The target is an RCK C-terminal domain-containing protein from unclassified Synechococcaceae.

Target sequence: MKDIAPVTMQVWIQPHSLYAGKRLSDIPLPEGCYLLGLVRDHRLLEDNSDLEIEINDYILAVALDPTHTAHLDSVLKRIEKHIEMTGAE

Starting nanobody (both chains numbered sequentially): QVQLQESGGGLVQPGGSLRLSCAASGLTSGIKIMSWYRQAPGKERELVATTRLSSGSTQYADSVKGRFTISRDNAKNTVSLQMNSLKPEDTAVYYCNLLEYVELEVSFYWGQGTQVTVSS

Backbone model:
């Protein structure tokens, strides 16, 4: 059996990212995916549960099985969506 | 060179306990996450438990929560998996994994595996 080939990614946190101002632990990761840390101001910040995500960070993550890569990518790239307001109670 | 050596596997009756250990050597200052995986015959390898070395925080597969406990012993460079209330479904080869993160690069290292068999 061959070793599993993990897939790593860096995802830029844009101004409207769902995760700006959240902690790394707030990200709803797919099964078998993990956060490694952040790159901020060209510096690597090691992954721990206390890291707060800021605009222009790059989130560094890994999927242990390449079949989870697309799901992980879509989760990390979620953005704030406007909420339609028409006078709801 | 990073080397991982698992131990503690064996044959045990249902309801029994085993303690797996993974001794790491050849480490750099970049060790971050150690995990246990398992692979039953004809099934895909699955994550069982993980621990972050810096914080000691842990994560478990739902199928083992409340029965398995991952822990670290920094004095021995060892991560252990205490397995209680074992079931036949826990029968698998258990692998230790180290994720090392250095200079924006991630490396995985695997042990050779240790067999756990739960059978009457």
């Amino acid at each position: 059996m061959k070793d599993i080939a993990p897939v790593t990614m860096q995802v830029w946190i844009q101004p409207h990212s769902l995760y700006a101002g959240k902690r790394l632990s707030d990200i709803p990761l797919p099964e078998g995916c993990y956060l490694l840390g952040l790159v901020r101001d060209h510096r690597l910040l090691e992954d721990n549960s206390d890291l707060e995500i800021e605009i222009n960070d790059y989130i560094l993550a890994v999927a242990l099985d390449p079949t989870h890569t697309a799901h992980l990518d879509s989760v990390l790239k979620r953005i704030e969506k406007h909420i339609e307001m028409t006078g709801a109670e | 060179q990073v080397q991982l050596q698992e131990s503690g596997g064996g044959l045990v009756q249902p309801g029994g306990s085993l303690r797996l250990s993974c001794a790491a050597s050849g480490l750099t200052s970049g060790i971050k996450i150690m995990s246990w995986y398992r692979q039953a015959p004809g099934k895909e390898r699955e994550l069982v438990a993980t621990t972050r070395l810096s914080s000691g925080s842990t994560q478990y597969a739902d199928s083992v929560k409340g029965r398995f406990t991952i822990s670290r012993d920094n004095a021995k460079n060892t991560v252990s998996l205490q397995m209680n209330s074992l079931k036949p479904e826990d029968t698998a080869v258990y692998y230790c994994n180290l994720l090392e993160y250095v200079e924006l690069e991630v490396s995985f290292y695997w042990g050779q595996g240790t067999q756990v068999t739960v059978s009457s």

All structures and binding outcomes here come from computational prediction, not from measurement.

Round 1 makes p.Arg52Asn in CDR2, and the predicted consequence is preserved binding. Arg52 hydrogen-bonds to the backbone of target Leu35, whereas the shorter Asn only grazes target Tyr34. That bond appears dispensable in this setting. The starting sequence remains the working design.

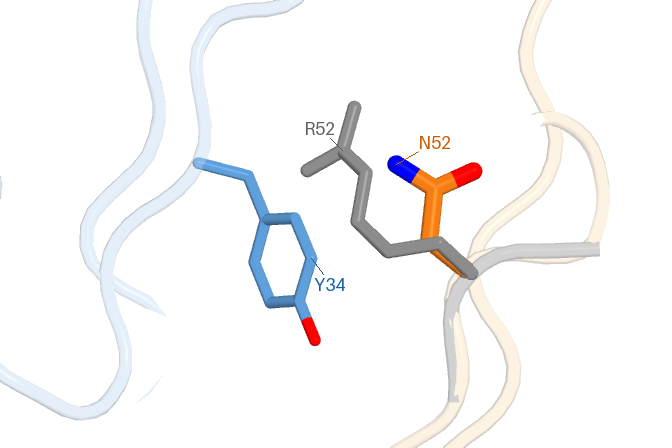
Close-up of p.Arg52Asn near target Tyr34, with the old side chain in gray, the new one in orange and the target's residues in blue. Only one of the repeated predictions is pictured each time, with dashes for its possible hydrogen bonds; the discussion ignores those that don't recur across predictions.

Round 2 combines p.Arg52Leu and p.Ser54Phe in CDR2 with p.Leu99Trp in CDR3. In the model, these leave the binder holding the target about as tightly. Leu52 gives up the bond to target Leu35 and rests on Tyr34, while Phe54 reaches target Asn48, where Ser had no steady partner. Trp99 keeps the contact with target Val62 and adds Pro6 and Leu36. The extra hydrophobic contact brings no net benefit, and none of the edits is kept.

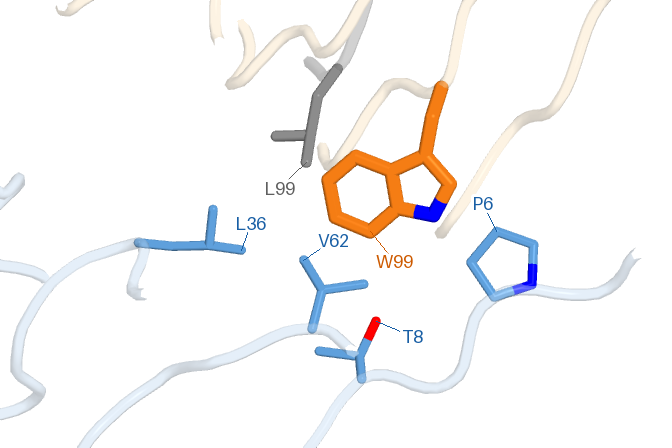
Close-up of p.Leu99Trp with target Pro6, Thr8, Leu36 and Val62.

Round 3 tests p.Val106Thr and p.Phe108Ile, both in CDR3. Predicted verdict: a gain. Thr is shaped much like Val, so it still sits against target Thr8, but its hydroxyl adds a hydrogen bond to that residue. Ile108 touches target Pro6, as Phe did. Elsewhere, binder Ile33 picks up target Leu36 and Leu64, and binder Gln59 bonds to the backbone of target Cys33. The pair may let the binder seat better, though neither edit can be credited alone. Both enter the working design.

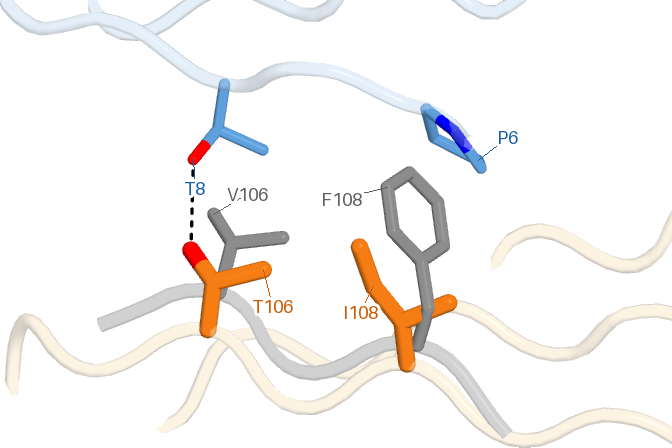
Close-up of p.Phe108Ile and p.Val106Thr with target Pro6 and Thr8.

Round 4 introduces p.Thr50Val in CDR2 with p.Asn97Phe and p.Ile108Phe in CDR3. The computed consequence is weakened binding. Thr50 lies against target Tyr34 and Leu64, and Asn97 against target Pro6, but neither replacement finds a stable contact. Phe108 moves from target Pro6 to Thr8. The whole pose shifts, bringing binder Glu44 near the similarly charged target Glu31. Lost packing and repulsion could both contribute, and the edits are dropped.

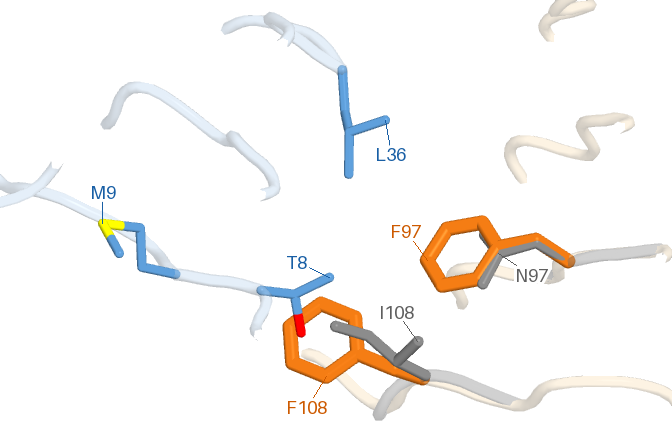
Close-up of p.Ile108Phe and p.Asn97Phe with target Thr8, Met9 and Leu36.

Round 5 makes p.Tyr101Phe in CDR3, which is expected to leave binding about as tight. Removing the hydroxyl costs a hydrogen bond to target Gln10, but the ring stays on target Leu44 and Leu60. Binder Ser57 also gains a bond to target Tyr34. The ring seems to be the useful part against these leucines. Tyr101 stays.

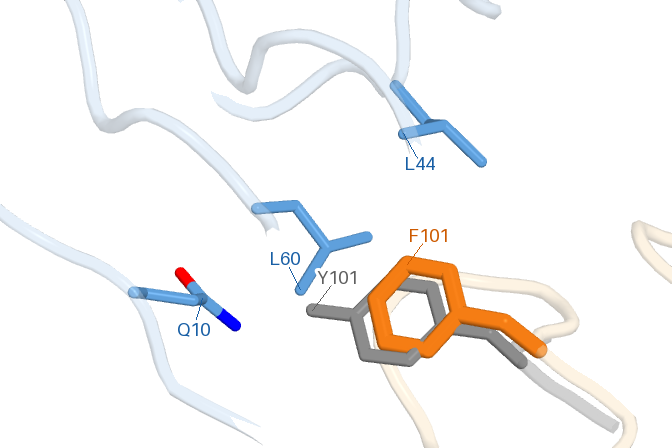
Close-up of p.Tyr101Phe with target Gln10, Leu44 and Leu60.

Round 6 tries p.Thr106Trp, and the modelled verdict is neutral. Trp loses the hydrogen bond to target Thr8 but covers both Thr8 and Leu36. Meanwhile binder Ile108 comes off target Pro6, and binder Ile33 off target Leu64. The large ring seems to fit at its neighbours' expense, and it is not adopted.

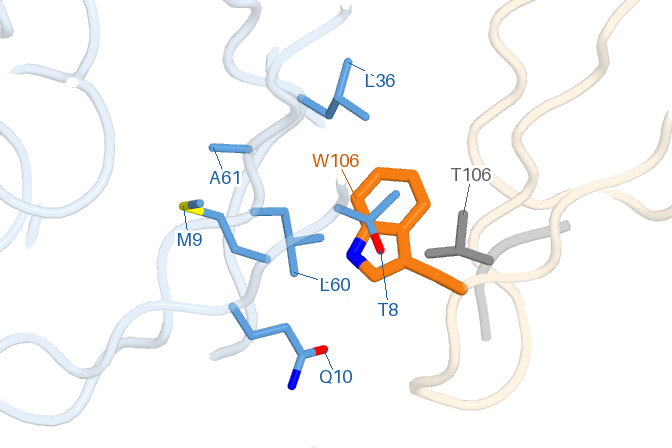
Close-up of p.Thr106Trp with target residues including Thr8, Gln10, Leu36 and Leu60.

Round 7 brings p.Arg52Lys and p.Ser57Asn in CDR2 together with p.Leu104Phe in CDR3. The predicted consequence is greatly strengthened binding. Lys52 keeps Arg's contacts with target Tyr34 and the Leu35 backbone, lets go of Leu36 and forms a salt bridge with Asp47. Ser57 only brushes target Tyr34, while Asn57 packs against it and makes a backbone hydrogen bond. Phe104, like Leu, touches target Val39.

Binder Thr50 and Thr51 also gain backbone bonds to target Tyr34, although binder Ile33 and Tyr37 lose their hold on target Leu64. A closer fit of CDR2 along the Tyr34 strand is a plausible explanation, but the edits' shares cannot be separated. All three join the working design.

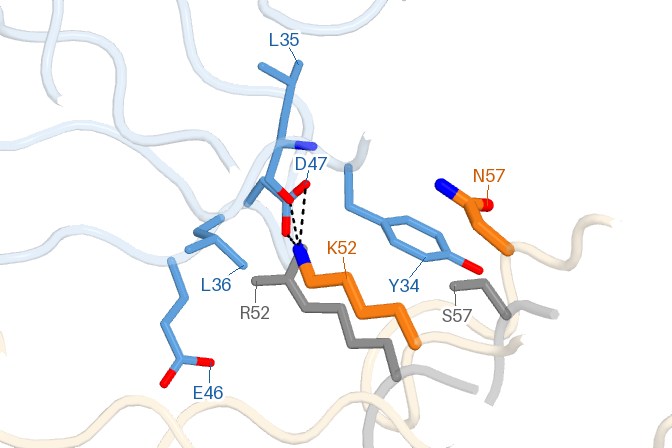
Close-up of p.Arg52Lys and p.Ser57Asn with target Tyr34, Leu35, Leu36, Glu46 and Asp47.

Round 8 applies p.Ile33Val in CDR1, p.Asn57Ser and p.Thr106Leu. Together they leave the binder gripping less tightly in the prediction. The shorter Val33 loses target Tyr34 and just skims Leu36. Ser57 retains the backbone bond to target Tyr34 but not the packing. Leu106 reaches target Pro6 and Thr8, where Thr now makes only a glancing contact with Thr8. Binder Thr51 also loses its bond to target Tyr34, so thinner coverage of that tyrosine may be the cost. The set is discarded.

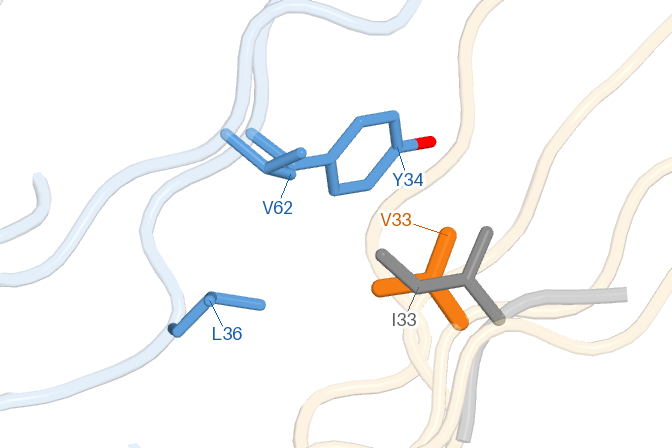
Close-up of p.Ile33Val with target Tyr34, Leu36 and Val62.

Round 9 tests p.Gly30Met and p.Ile31Leu in CDR1. Computed verdict: a loss. Met30 leans on target Glu46, which Gly scarcely reaches, and Leu31 keeps Glu46 while trading target Leu36 for Leu44. Farther away, binder Thr51 loses its bond to target Tyr34, and binder Lys65 its salt bridge with target Glu31. Reshaping CDR1 may pull other contacts out of line. Neither edit is kept.

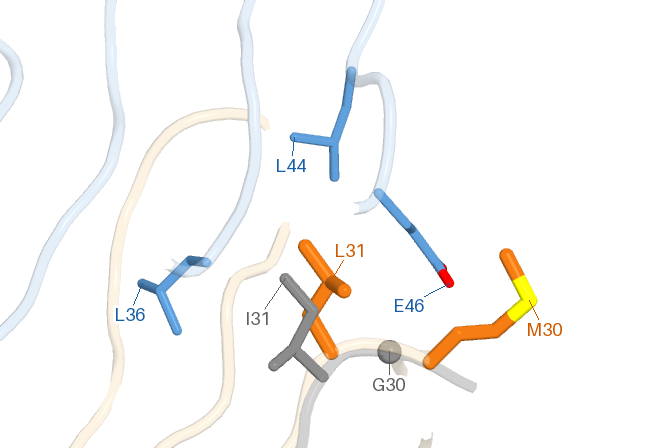
Close-up of p.Ile31Leu and p.Gly30Met with target Leu36, Leu44 and Glu46.

Round 10 makes p.Thr106Leu alone, and the expected consequence is strengthened binding. In place of Thr's faint contact with target Thr8, Leu packs against both Pro6 and Thr8. Binder Ile108 gains target Ile4 as binder Arg45 releases it. Leu's reach probably suits the nonpolar proline ring, which Val, Thr and Trp at this position do not engage. This also suggests that round 8 suffered from its other edits. Leu106 enters the working design.

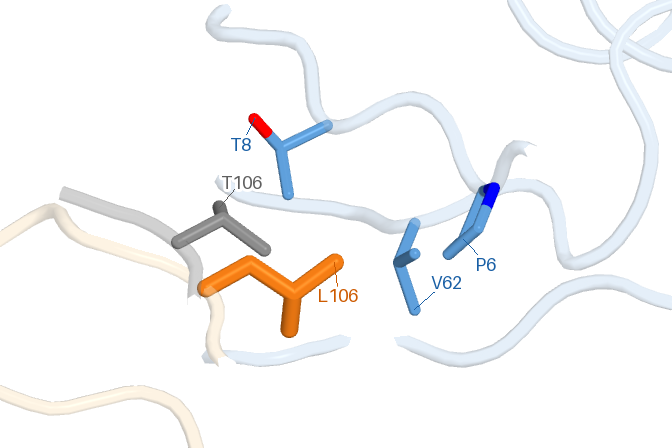
Close-up of p.Thr106Leu with target Pro6, Thr8 and Val62.

Round 11 makes p.Leu106Ile, which is predicted to leave the binder holding on less tightly. Ile keeps target Thr8 but loses Pro6. These isomers are similarly hydrophobic, so shape is the likely difference: Ile branches next to the backbone, while Leu branches one carbon farther out. Leu106 stays.

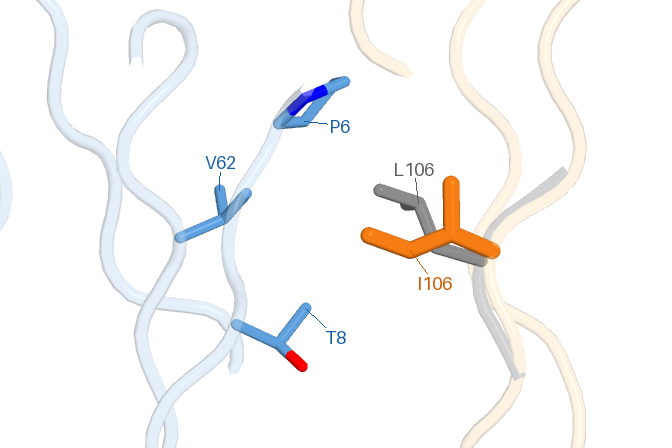
Close-up of p.Leu106Ile with target Pro6, Thr8 and Val62.

Round 12 tries p.Ile31Val, p.Lys52Ala and p.Asn57Tyr, with a neutral verdict from the model. Val31 preserves the contacts with target Leu36 and Glu46. Ala52 gives up all of Lys's contacts, including the salt bridge to target Asp47. Tyr57 loses the backbone bond to target Tyr34 but lies against both Tyr34 and Leu29, and binder Thr50 also loses a backbone bond to target Tyr34. The new aromatic packing may compensate, and the salt bridge does not look essential. The working design is unchanged.

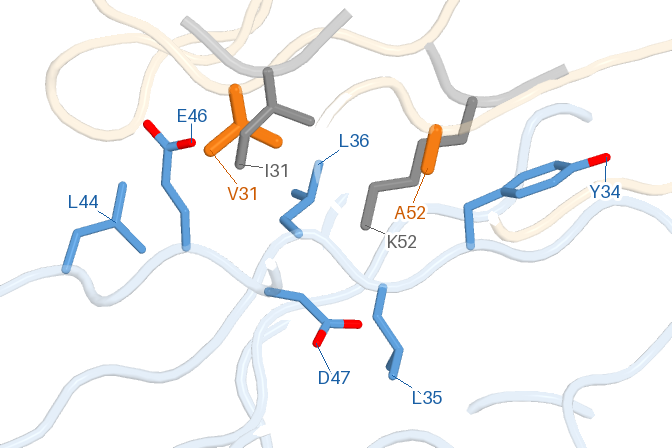
Close-up of p.Ile31Val and p.Lys52Ala with target residues including Tyr34, Leu36, Glu46 and Asp47.

Round 13 pairs p.Ile33Leu with p.Phe104Tyr. The modelled consequence is weakened binding. Leu33 keeps target Tyr34 and adds Leu36. Phe104 by now rests on target Val39 and Leu44, but Tyr leaves both and only grazes Gln10. Binder Thr50 and Thr51 lose their backbone bonds to target Tyr34 as well. A hydroxyl may be unwelcome on the hydrophobic patch, although Leu33 could share the blame. Both edits are dropped.

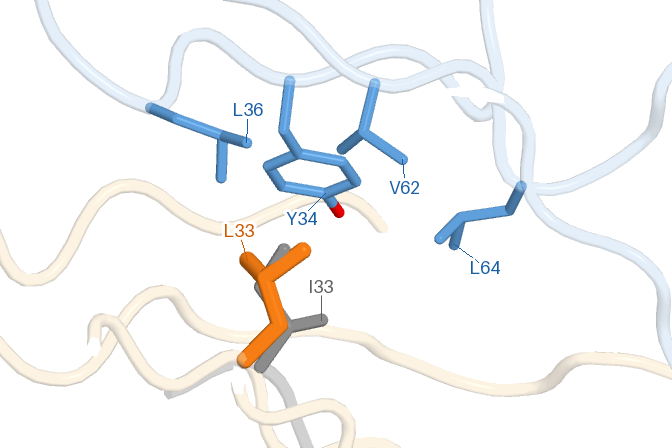
Close-up of p.Ile33Leu with target Tyr34, Leu36, Val62 and Leu64.

Round 14 makes p.Ser54Asp and p.Gln59Ser in CDR2, which are expected to loosen the binder's hold. Asp54 settles against target Asn48, where Ser lightly touches Asp47 and Asn48. Gln59 bonds to the backbone of target Gly32 and Cys33, while the shorter Ser bonds to Tyr34 instead. Binder Thr50 and Thr51 lose their hydrogen bonds to target Tyr34. Gln's length may help hold CDR2 in register, and an acid near target Asp47 may be unfavorable. Neither edit is carried forward.

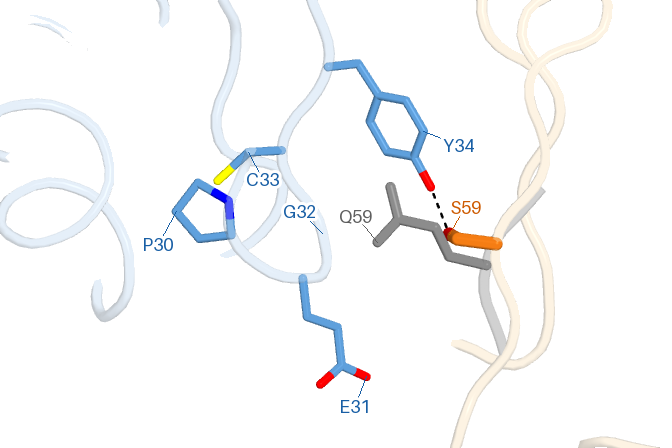
Close-up of p.Gln59Ser with target Pro30, Glu31, Gly32, Cys33 and Tyr34.

Round 15 tests p.Lys52Thr and p.Phe104Val. Predicted verdict: a loss. Thr52 still touches target Tyr34 but reaches neither the Leu35 backbone nor Asp47. Val104 loses target Val39 and Leu44, and binder Thr50 and Thr51 again lose their bonds to target Tyr34. Since round 12 tolerates Ala52, shrinking residue 104 is a reasonable suspect, though nothing here isolates it. The working design stands.

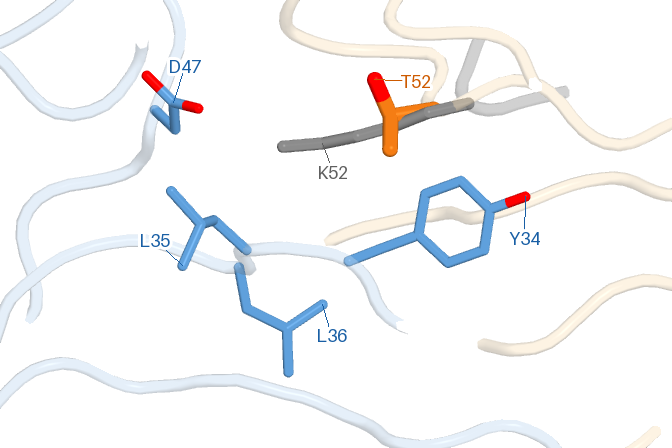
Close-up of p.Lys52Thr with target Tyr34, Leu35, Leu36 and Asp47.

Round 16 combines p.Lys52Tyr, p.Thr58Val and p.Gln59Thr in CDR2, and the computed consequence is severely weakened binding. Beforehand, Lys52 engages target Tyr34, Leu35 and Asp47, Thr58 brushes Tyr34, and Gln59 bonds to Gly32 and Cys33. Afterwards the model cannot place the binder reliably, so there are no new contacts to explain the result. The edits are discarded.

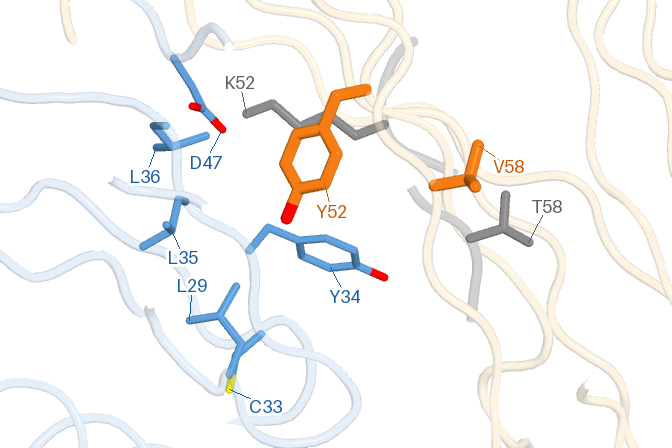
Close-up of p.Lys52Tyr and p.Thr58Val with target residues including Cys33, Tyr34, Leu35 and Asp47.

Round 17 returns to p.Tyr101Phe in the current background, where it leaves predicted binding about as tight. Either ring lies against target Thr8, Leu36, Leu44 and Leu60. As in round 5, the hydroxyl appears optional on this largely hydrophobic surface. Tyr101 is retained.

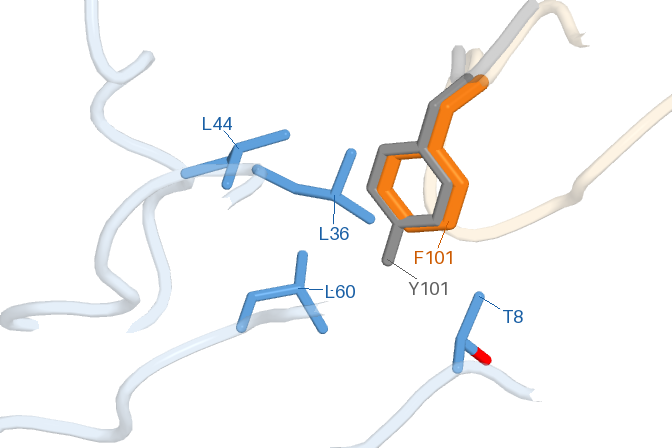
Close-up of p.Tyr101Phe with target Thr8, Leu36, Leu44 and Leu60.

Round 18 tries p.Thr50Tyr and p.Leu99Ser. The modelled verdict is a large loss. Tyr50 still touches target Tyr34 and Leu64 and now bonds to the Gly32 backbone, but it forfeits Thr's hydrogen bonds to Tyr34. Binder Thr51 loses its bond to target Tyr34, and binder Gln59 its bond to target Gly32. Ser99 hardly reaches target Pro6, which Leu covers. The bulky ring may displace CDR2 while the small polar Ser weakens CDR3 packing. Neither edit is kept.

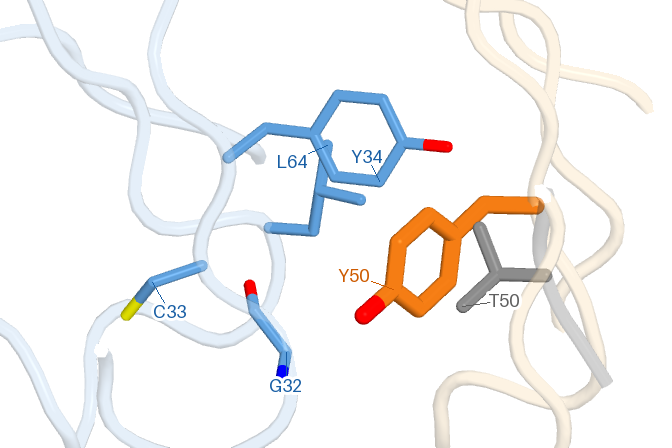
Close-up of p.Thr50Tyr with target Gly32, Cys33, Tyr34 and Leu64.

The best design overall is the one from round 10, carrying p.Arg52Lys, p.Ser57Asn, p.Leu104Phe, p.Val106Leu and p.Phe108Ile relative to the start. It is predicted to bind far better than the starting nanobody, with a confidently modelled interface.

Final sequence: QVQLQESGGGLVQPGGSLRLSCAASGLTSGIKIMSWYRQAPGKERELVATTKLSSGNTQYADSVKGRFTISRDNAKNTVSLQMNSLKPEDTAVYYCNLLEYVEFELSIYWGQGTQVTVSS

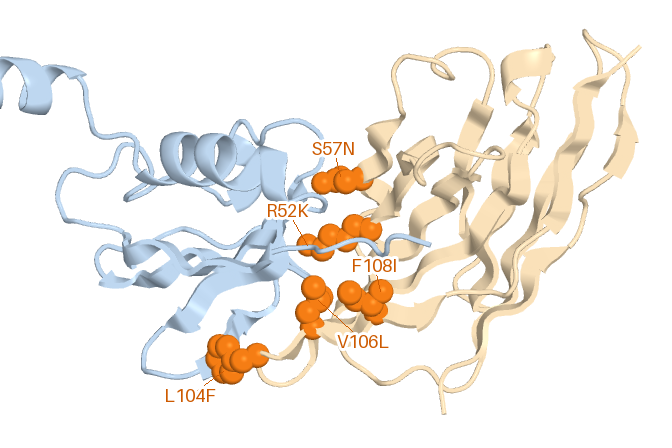
The whole final complex, with the target in pale blue, the binder in pale orange and side chains that differ from the start as orange spheres.

The predictions favor a binder that lays CDR2 along the strand around target Tyr34. Binder Thr50, Thr51 and Asn57 supply backbone hydrogen bonds, Ile33 packs against the tyrosine, and the long polar Gln59 reaches the backbone of target Gly32 and Cys33. Lys52 complements target Asp47, although it can be replaced in some combinations.

They also favor well-fitted hydrophobic side chains in CDR3: Tyr or Phe at 101 against target Leu36, Leu44 and Leu60, Phe104 against Val39 and Leu44, and Leu99, Leu106 and Ile108 around Pro6. Leu106 has the clearest support from single edits. At the edges, binder Ile31 covers target Leu36 and Glu46, while framework Glu44 and Lys65 pair with target Lys2 and Glu31.

The predictions disfavor Ile in place of Leu106. With less certainty, because the edits come in groups, they also disfavor replacing Thr50 or Ile33, shortening Gln59, putting Ser at 99, and putting Val or Tyr at 104. Extra bulk alone is no reliable gain, and new contacts are a poor trade when they cost binder Thr51 its backbone bond to target Tyr34.